Target, a bacterial HEAT repeat domain-containing protein: MNFVVQSLIQDLENMGRFASAVSKSEWQDKWTVLNSLEPAEYNAVSKACDDNPFRKKAWDLALAHDPDPAKTARKSAFEGLIKI

Starting antibody Fv, numbered sequentially along each chain: VH: QVQLVQSGAEVKKPGASVKVSCKASGYTFLRGRFHWVRQAPGQGLEWMGTIVPKKGYTNYAQKFQGRVSMTRDTSTSTVYMELSSLRYEDTAVYYCARLVPKFSRSGGGFHPRYSLYWGQGTLVTVSS VL: QSVLTQPASVSGSPGQSITISCTGTSSDDEIIDYVSWYQQHPGKAPKLMIYEVSKRASGVSSRFSGSKSGNTASLTISGLQAEDEADYYCFSDTSDGKKVFGGGTKLTVL

This is the structural model for those sequences.
């Protein structure tokens, strides 16, 4: 059983449903989990998110919270999504 | 650069346990994923299991279920593999490997590319 | 026993192309969808060459390519060079966490 994938999909759906209540550190935590996925797992989570608007929203927000400063384009996308 | 440095060779008797360490550097420890792979002399590669440094989630090959334990210590950036009830056929070189995604924007959105880094291997010899 | 079957050895001459096969059981077509290929020279750790059937890992020569048909994945090496002489392993990597190496193929460059 792949607990990481199942748990992540459920978390992303909940976080997308209540996105305005999710802190920056919680998004960064999910980014770290996304960075632990191997190819088959990443593709499974991505597909599950494409089929659900709450999961998709959370997926995009977590990916936008990369704390690595070398990923400037991702930072710009994050700022646009947040409308700050 | 990403580096994985493993503990030194060990000689164990049948029935004992061994704990191999793998110290990671050059990339944020909580990101990515670690695997353990062994290779008996003159034999092929055998996957043993994986550990996610974030939260410590593990998944083991069925062959090793009940005998293997994989853990990590975030304060030292180290992952461990412990194999118990050793048998002569457990004599092998044990490798840690680290899967690291690199996200970039290309054609289909955020699709990661992957790099895999290996430790130098640890020889474990089981003999009486 | 491995659920992924590879030939024990293959050989080719410099400049030729060779193909190494990796066959799963007919009931495990999904295993072949996430096949990776590893190269290992004697005394060295393995090196990832191909993942997700056909994607080259960073820094891997375009002489290496991967494909699949049915329950068989293939690694093709074109323009064979002496340095390609090594052991090659396929590896199944599924989202349910099941992972297995093939038995390995020794490539000899004559």
């Amino acid at each position: 059983m792949n607990f990481v994938v199942q748990s992540l999909i459920q978390d992303l759906e909940n976080m997308g449903r209540f996105a305005s209540a999710v802190s920056k550190s919680e998004w960064q935590d999910k980014w770290t989990v996304l960075n632990s996925l191997e190819p088959a797992e990443y593709n499974a989570v991505s597909k599950a998110c494409d089929d659900n608007p709450f999961r998709k929203k959370a997926w995009d927000l977590a990916l936008a919270h990369d704390p690595d400063p070398a990923k400037t384009a991702r930072k710009s996308a994050f700022e646009g999504l947040i409308k700050i | 650069q990403v580096q994985l440095v493993q503990s030194g060779a060990e000689v164990k008797k049948p029935g004992a346990s061994v704990k191999v360490s793998c110290k990671a550097s050059g990339y944020t420890f909580l990101r990515g994923r670690f695997h353990w792979v062994r290779q008996a002399p003159g034999q092929g590669l055998e996957w043993m299991g994986t550990i996610v440094p974030k939260k410590g989630y593990t998944n083991y090959a069925q062959k090793f279920q009940g005998r293997v334990s994989m853990t990590r210590d975030t304060s030292t950036s180290t992952v461990y593999m412990e194999l118990s009830s050793l048998r002569y056929e457990d004599t092998a070189v044990y490798y840690c490997a680290r899967l690291v995604p690199k996200f970039s924007r290309s054609g289909g959105g955020f699709h990661p590319r992957y790099s895999l880094y290996w430790g130098q291997g640890t020889l474990v010899t089981v003999s009486s | 026993q491995s659920v992924l079957t590879q030939p024990a050895s293959v050989s080719g001459s410099p400049g030729q192309s060779i193909t190494i096969s990796c066959t799963g059981t007919s009931s495990d077509d999904e295993i072949i969808d996430y096949v990776s290929w590893y190269q290992q020279h004697p005394g060295k750790a393995p090196k990832l060459m191909i993942y997700e059937v056909s994607k080259r890992a960073s820094g891997v020569s375009s002489r290496f390519s991967g494909s699949k048909s049915g329950n068989t994945a293939s690694l093709t090496i074109s323009g064979l060079q002496a340095e390609d002489e090594a052991d090659y392993y396929c590896f199944s990597d599924t989202s349910d966490g099941k992972k297995v190496f093939g038995g390995g193929t020794k490539l000899t460059v004559l």

The site is largely helical and centres on the target's stretch from D29 to N43, flanked by V4 and by residues between W59 and K71. All structures and outcomes here are computed rather than measured, with each mutation's effect inferred from a predicted interface. Each round is compared with the baseline, the best design up to that point.

## Round 1: heavy-chain P101

Introduced into this binder, heavy-chain P101→L is predicted to be neutral for binding. The CDR-H3 proline rests against target N35. Leucine keeps that contact, adds a backbone hydrogen bond to it and reaches target Y42. However, heavy-chain Y27 and F110 lose their hydrogen bonds to the target, so gains and losses may cancel. The baseline stands.

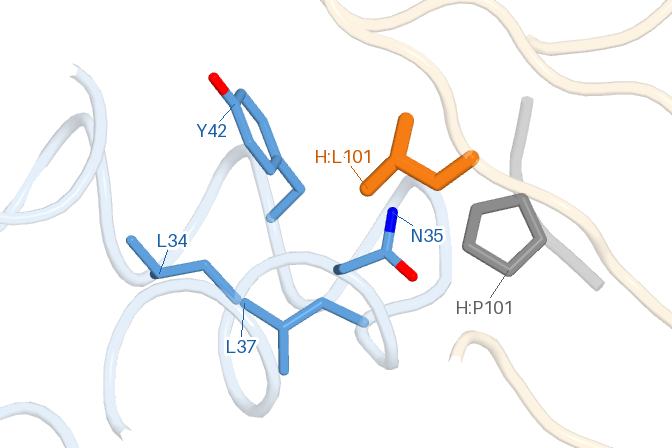
Heavy-chain P101→L near target L34, N35, L37 and Y42, with the old side chain gray, the new one orange and target residues blue. Here and below, any dashes link polar atoms that lie close in one sampled model; the description keeps to bonds found in a majority of the models.

## Round 2: heavy-chain P112

Predicted affinity following heavy-chain P112→T turns out about the same. This CDR-H3 proline lies against target Y42, whereas threonine finds no lasting partner. The pose shifts, and heavy-chain R33 gains a salt bridge with target E38 while heavy-chain R31 loses its bridge with target D66. The exchange appears even, and proline stays.

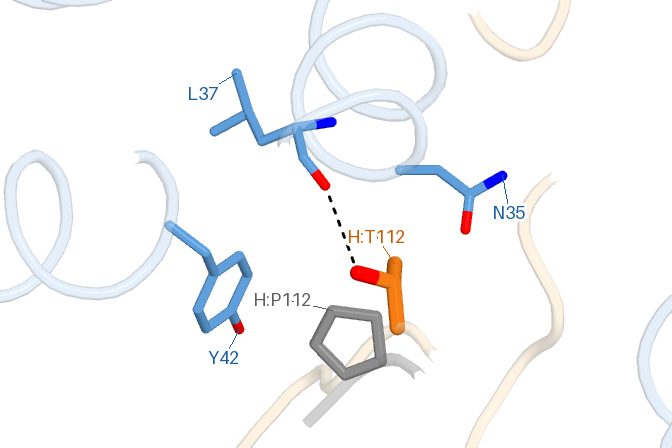
Heavy-chain P112→T near target N35, L37 and Y42.

## Round 3: light-chain S95

Our calculations indicate that light-chain S95→Y disfavors complex formation. Tyrosine preserves the CDR-L3 serine's backbone hydrogen bond to target N2 and adds packing against target A40 and A44. The antibody moves, however, and heavy-chain Y27 and R31 release target N35. The bulky ring may cost more in overall fit than it gains locally, and it is not kept.

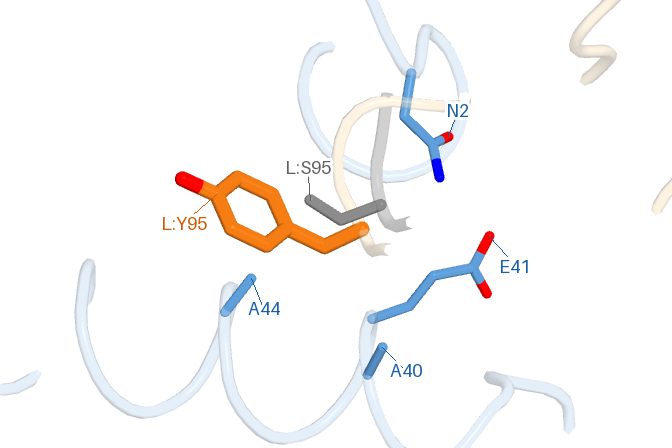
Light-chain S95→Y near target N2, A40, E41 and A44.

## Round 4: heavy-chain K55

With heavy-chain K55→I, modelled binding goes up. The CDR-H2 lysine only grazes target D29, while isoleucine settles against target V4, a natural partner for a branched hydrocarbon. Heavy-chain R33 also gains packing and a salt bridge with target E38, and heavy-chain F103 reaches target N35. The benefit may therefore be partly indirect. This design becomes the baseline.

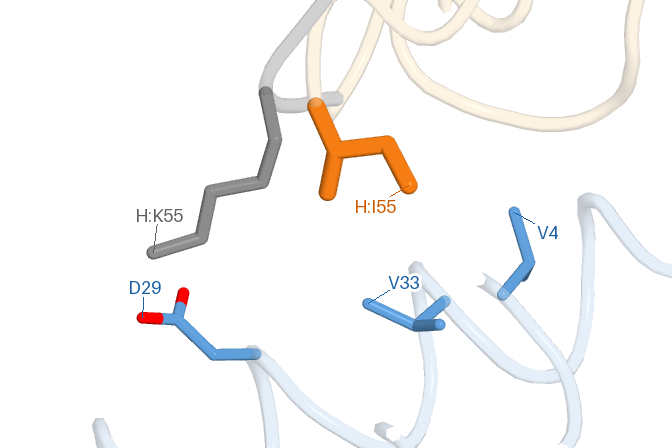
Heavy-chain K55→I near target V4, D29 and V33.

## Round 5: heavy-chain R33

Heavy-chain R33→A renders the binder far less potent in prediction. The CDR-H1 arginine forms salt bridges with target E38 and E41 and hydrogen-bonds to the backbone of target S36. Alanine can do neither, and no reliable pose emerges, suggesting that this residue anchors the complex. Arginine is retained.

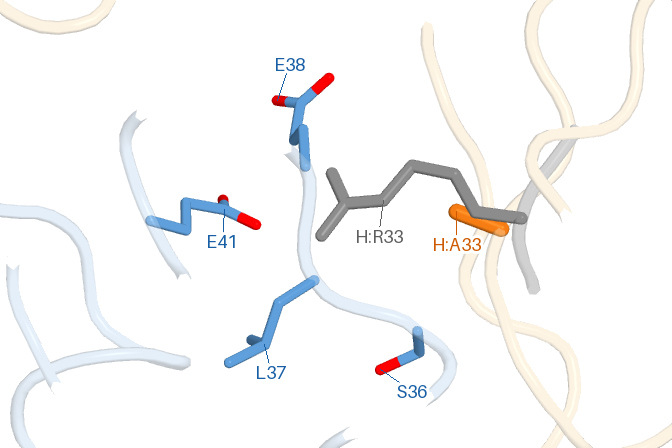
Heavy-chain R33→A, laid onto the baseline pose, near target S36, L37, E38 and E41.

## Round 6: heavy-chain F103

Heavy-chain F103→K is likely a setback for predicted binding. In CDR-H3, phenylalanine nestles among target W31, N35, Y42 and L63. Lysine leaves this mostly hydrophobic patch and merely brushes target T72, plausibly because burying its charge would be costly. The mutation is discarded.

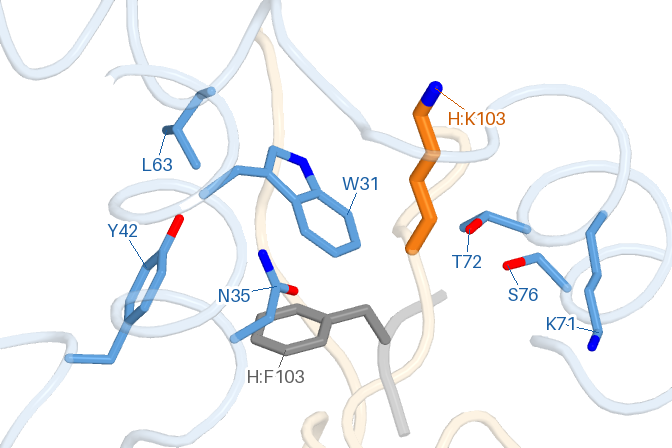
Heavy-chain F103→K near target W31, N35, Y42, L63, K71, T72 and S76.

## Round 7: light-chain Y34

In this binder, light-chain Y34→S is predicted to weaken binding. The CDR-L1 tyrosine covers target P39 and A40 and hydrogen-bonds to target N43. Serine also has a hydroxyl but seems too short to use it, making no persistent contact. Light-chain Y51 picks up target P39, apparently without compensating. The baseline is unchanged.

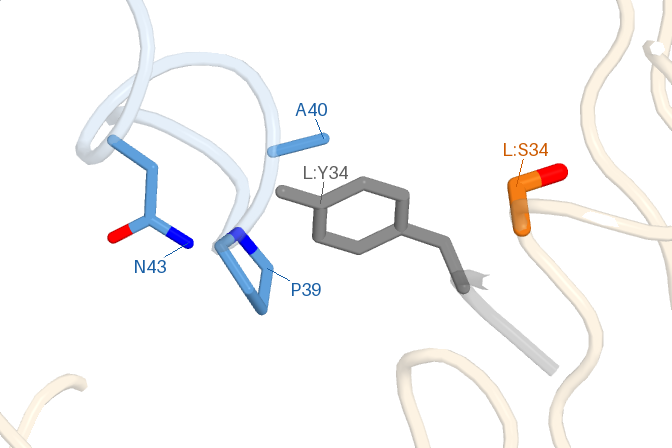
Light-chain Y34→S near target P39, A40 and N43.

## Round 8: heavy-chain Y57

Computed affinity following heavy-chain Y57→G turns out much lower. The CDR-H2 tyrosine leans on target V4, and glycine has no side chain to replace it. The pose shifts and heavy-chain R33 loses target E38, so the ring probably helps orient the antibody as well as burying nonpolar surface. Tyrosine remains.

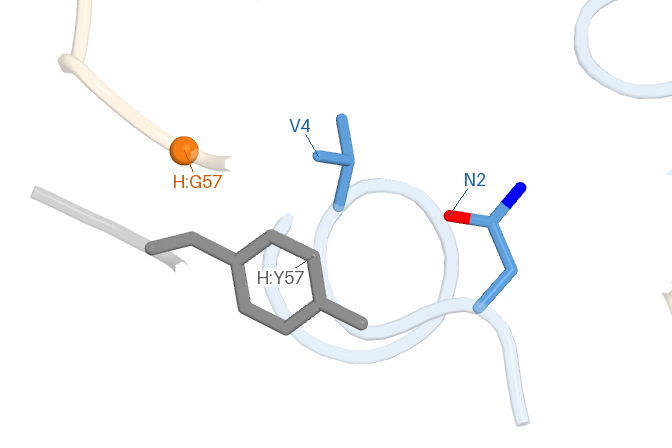
Heavy-chain Y57→G near target N2 and V4.

## Round 9: light-chain Y34

Our calculations indicate that light-chain Y34→D strongly disfavors complex formation. Aspartate still touches target A40 but gives up tyrosine's contacts with target P39 and N43, and the pose moves. It also brings a negative charge close to target E38. Repulsion added to the loss of the ring could explain why it fares worse than serine. It is not adopted.

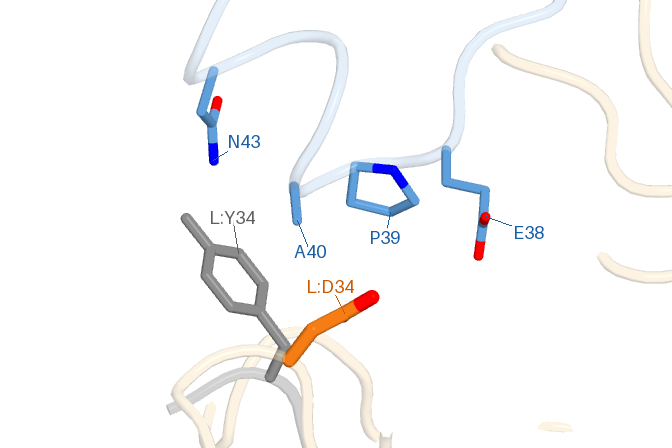
Light-chain Y34→D near target E38, P39, A40 and N43.

## Round 10: heavy-chain Y114

With heavy-chain Y114→M, predicted binding drops steeply. The CDR-H3 tyrosine lies across target E38 and P39, whereas the methionine variant cannot be placed with confidence. A flexible chain may be a poor substitute for a flat ring against proline. The baseline holds.

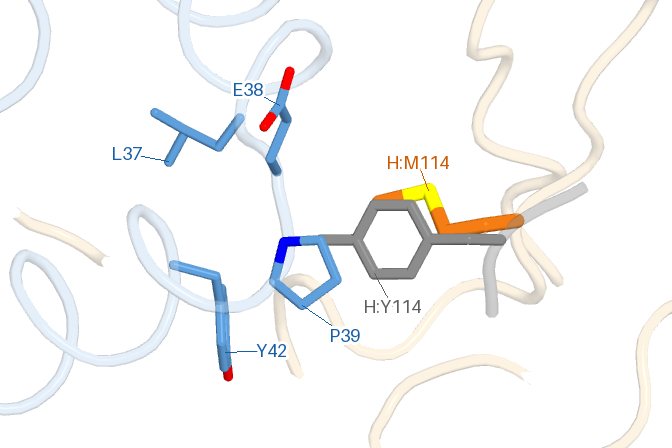
Heavy-chain Y114→M near target L37, E38, P39 and Y42.

## Round 11: heavy-chain Y114

Heavy-chain Y114→F is expected to make the binder less potent. Phenylalanine touches target E38 and P39 just as tyrosine does, so the contacts do not explain the decline. Its smaller penalty relative to methionine suggests that the ring matters, with the hydroxyl contributing something further. Tyrosine is kept.

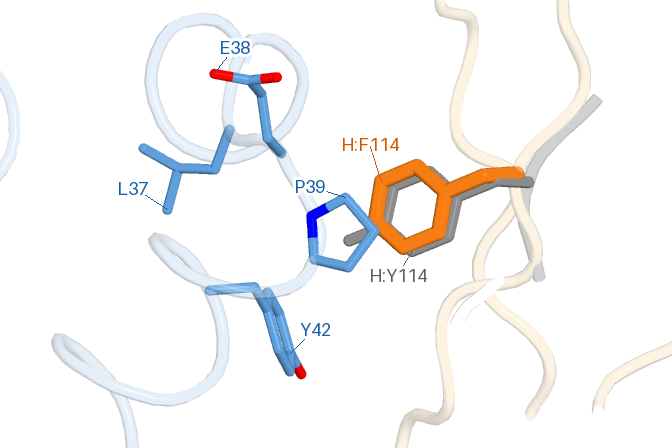
Heavy-chain Y114→F near target L37, E38, P39 and Y42.

## Round 12: heavy-chain R33

Heavy-chain R33→Y is likely a major setback for modelled binding. Tyrosine offers bulk and a hydrogen-bond donor but cannot reproduce arginine's salt bridges with target E38 and E41, and the complex has no dependable pose. Size alone appears insufficient, and the mutation is dropped.

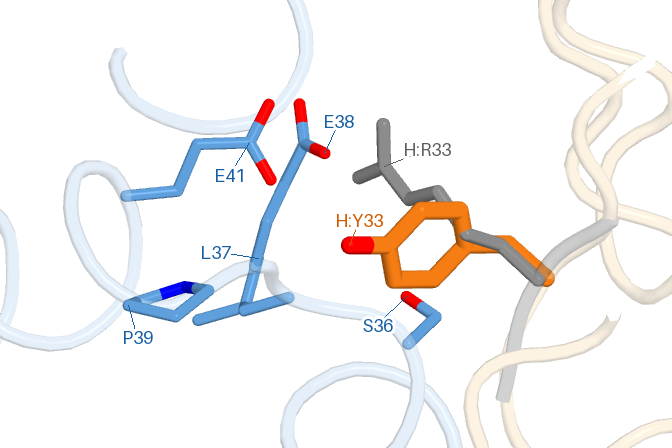
Heavy-chain R33→Y, laid onto the baseline pose, near target S36, L37, E38, P39 and E41.

## Round 13: heavy-chain R33

Introduced into the baseline, heavy-chain R33→Q is predicted to impair binding severely. Glutamine is flexible and polar, yet shorter than arginine and uncharged, and again the pose is uncertain. Together, alanine, tyrosine and glutamine point to a need for positive charge within reach of target E38 and E41. Arginine stays.

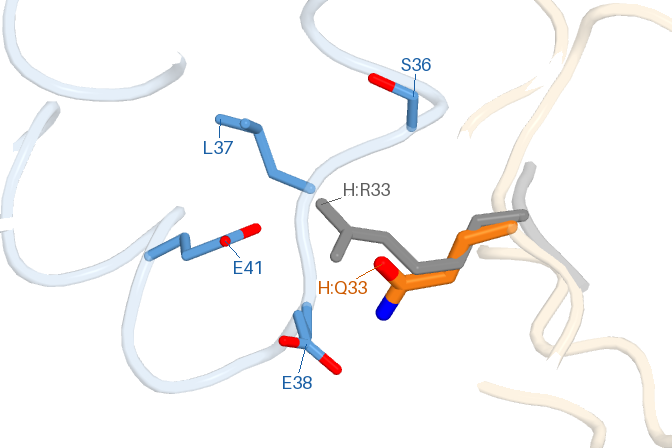
Heavy-chain R33→Q, laid onto the baseline pose, near target S36, L37, E38 and E41.

## Round 14: heavy-chain P112

Predicted affinity following heavy-chain P112→Y turns out higher. Where proline meets only target Y42, tyrosine also spreads over target L37, E38 and P39 and hydrogen-bonds to the L37 backbone. The pose adjusts, with heavy-chain F103 exchanging target W31 for L34 and light-chain E52 losing its hydrogen bond to target N43. Since threonine was neutral, the gain probably comes from filling available space rather than from removing proline. This is the new baseline.

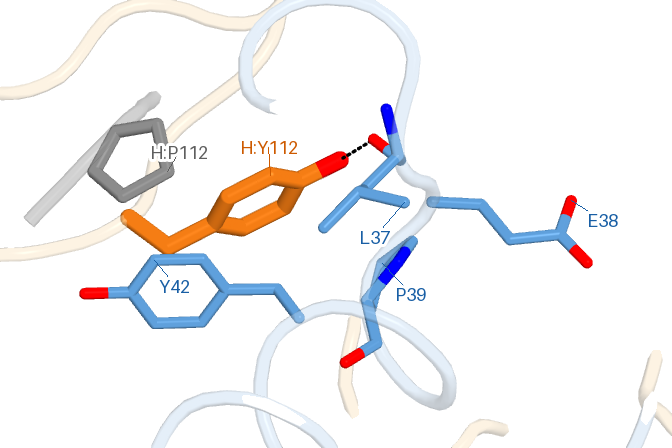
Heavy-chain P112→Y near target L37, E38, P39 and Y42.

## Round 15: light-chain D93

Our calculations indicate that light-chain D93→E is roughly neutral toward complex formation. Either acid places a negative charge from CDR-L3 near target E38, so lengthening the side chain presumably leaves any repulsion in place. Aspartate is retained.

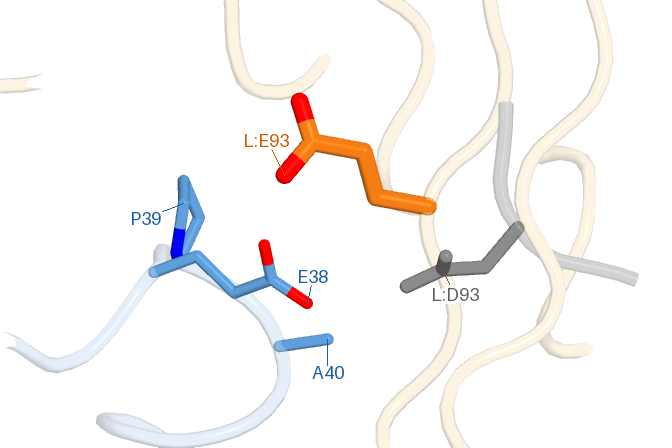
Light-chain D93→E near target E38, P39 and A40.

## Round 16: heavy-chain V52

With heavy-chain V52→I, computed binding rises. The CDR-H2 valine scarcely reaches target S36, while the slightly longer isoleucine meets target V4, plausibly improving hydrophobic packing there. Heavy-chain R31 regains a salt bridge with target D66, heavy-chain G32 forms a backbone hydrogen bond to target S36, and heavy-chain F103 trades target L63 for W31. The mutation joins the baseline.

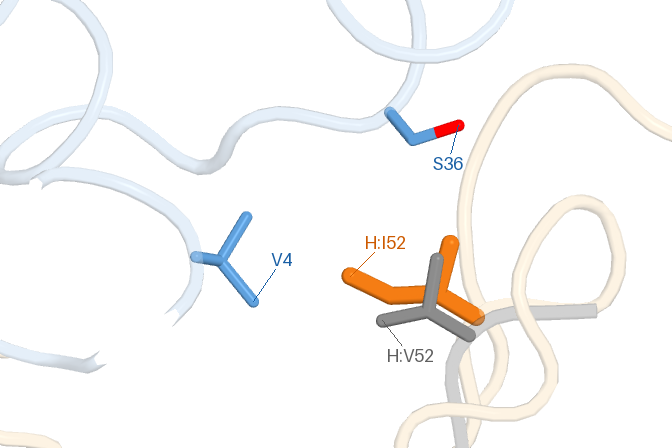
Heavy-chain V52→I near target V4 and S36.

## Round 17: heavy-chain R31

Heavy-chain R31→G renders the binder less potent in the calculations. The CDR-H1 arginine rests on target N35 and pairs with target D66, although it also lies near the positive target K71. Glycine only skims target T32, N35 and S36. Arginine's packing and salt bridge seem to outweigh any repulsion, and it is kept.

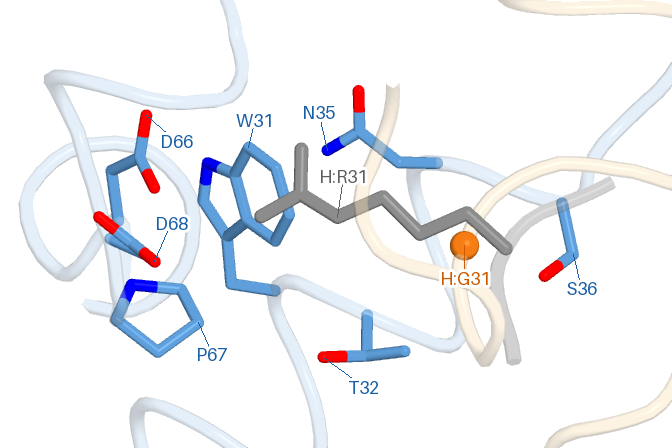
Heavy-chain R31→G near target W31, T32, N35, S36, D66, P67 and D68.

## The resulting design

The best design overall carries heavy-chain V52→I/K55→I/P112→Y with the light chain unaltered. It is predicted to bind far better than the starting antibody, through a confidently modelled interface.

Final sequence: VH: QVQLVQSGAEVKKPGASVKVSCKASGYTFLRGRFHWVRQAPGQGLEWMGTIIPKIGYTNYAQKFQGRVSMTRDTSTSTVYMELSSLRYEDTAVYYCARLVPKFSRSGGGFHYRYSLYWGQGTLVTVSS VL: QSVLTQPASVSGSPGQSITISCTGTSSDDEIIDYVSWYQQHPGKAPKLMIYEVSKRASGVSSRFSGSKSGNTASLTISGLQAEDEADYYCFSDTSDGKKVFGGGTKLTVL

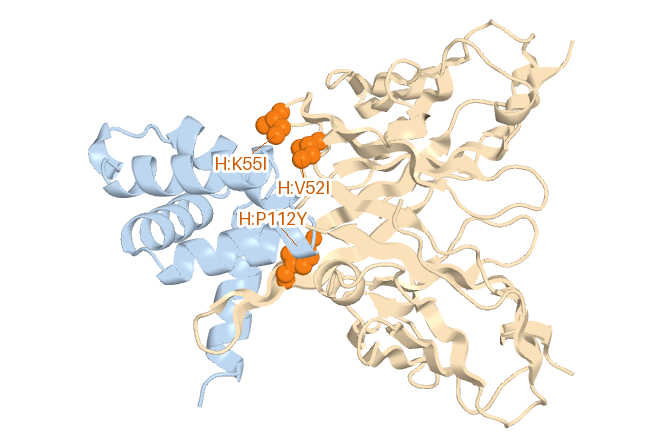
The whole final complex, with the target pale blue, the binder pale orange and side chains that differ from the start shown as orange spheres.

The predictions favor positive charge facing the target's acidic residues, above all heavy-chain R33 at target E38 and E41, with heavy-chain R31 at target D66. They also favor aromatic coverage of the site's centre: tyrosines at heavy-chain 112 and 114 and light-chain 34 around target P39, and heavy-chain F103 between target W31 and Y42. Near target V4, they prefer heavy-chain Y57 and isoleucines at heavy-chain 52 and 55, although I55 makes no steady target contact in the final model.

The predictions argue against neutralizing heavy-chain R33, removing these rings, introducing an acid beside target E38, placing lysine at the hydrophobic patch around target W31, or enlarging light-chain S95 to tyrosine. Added bulk appears to help only where the rest of the interface can accommodate it.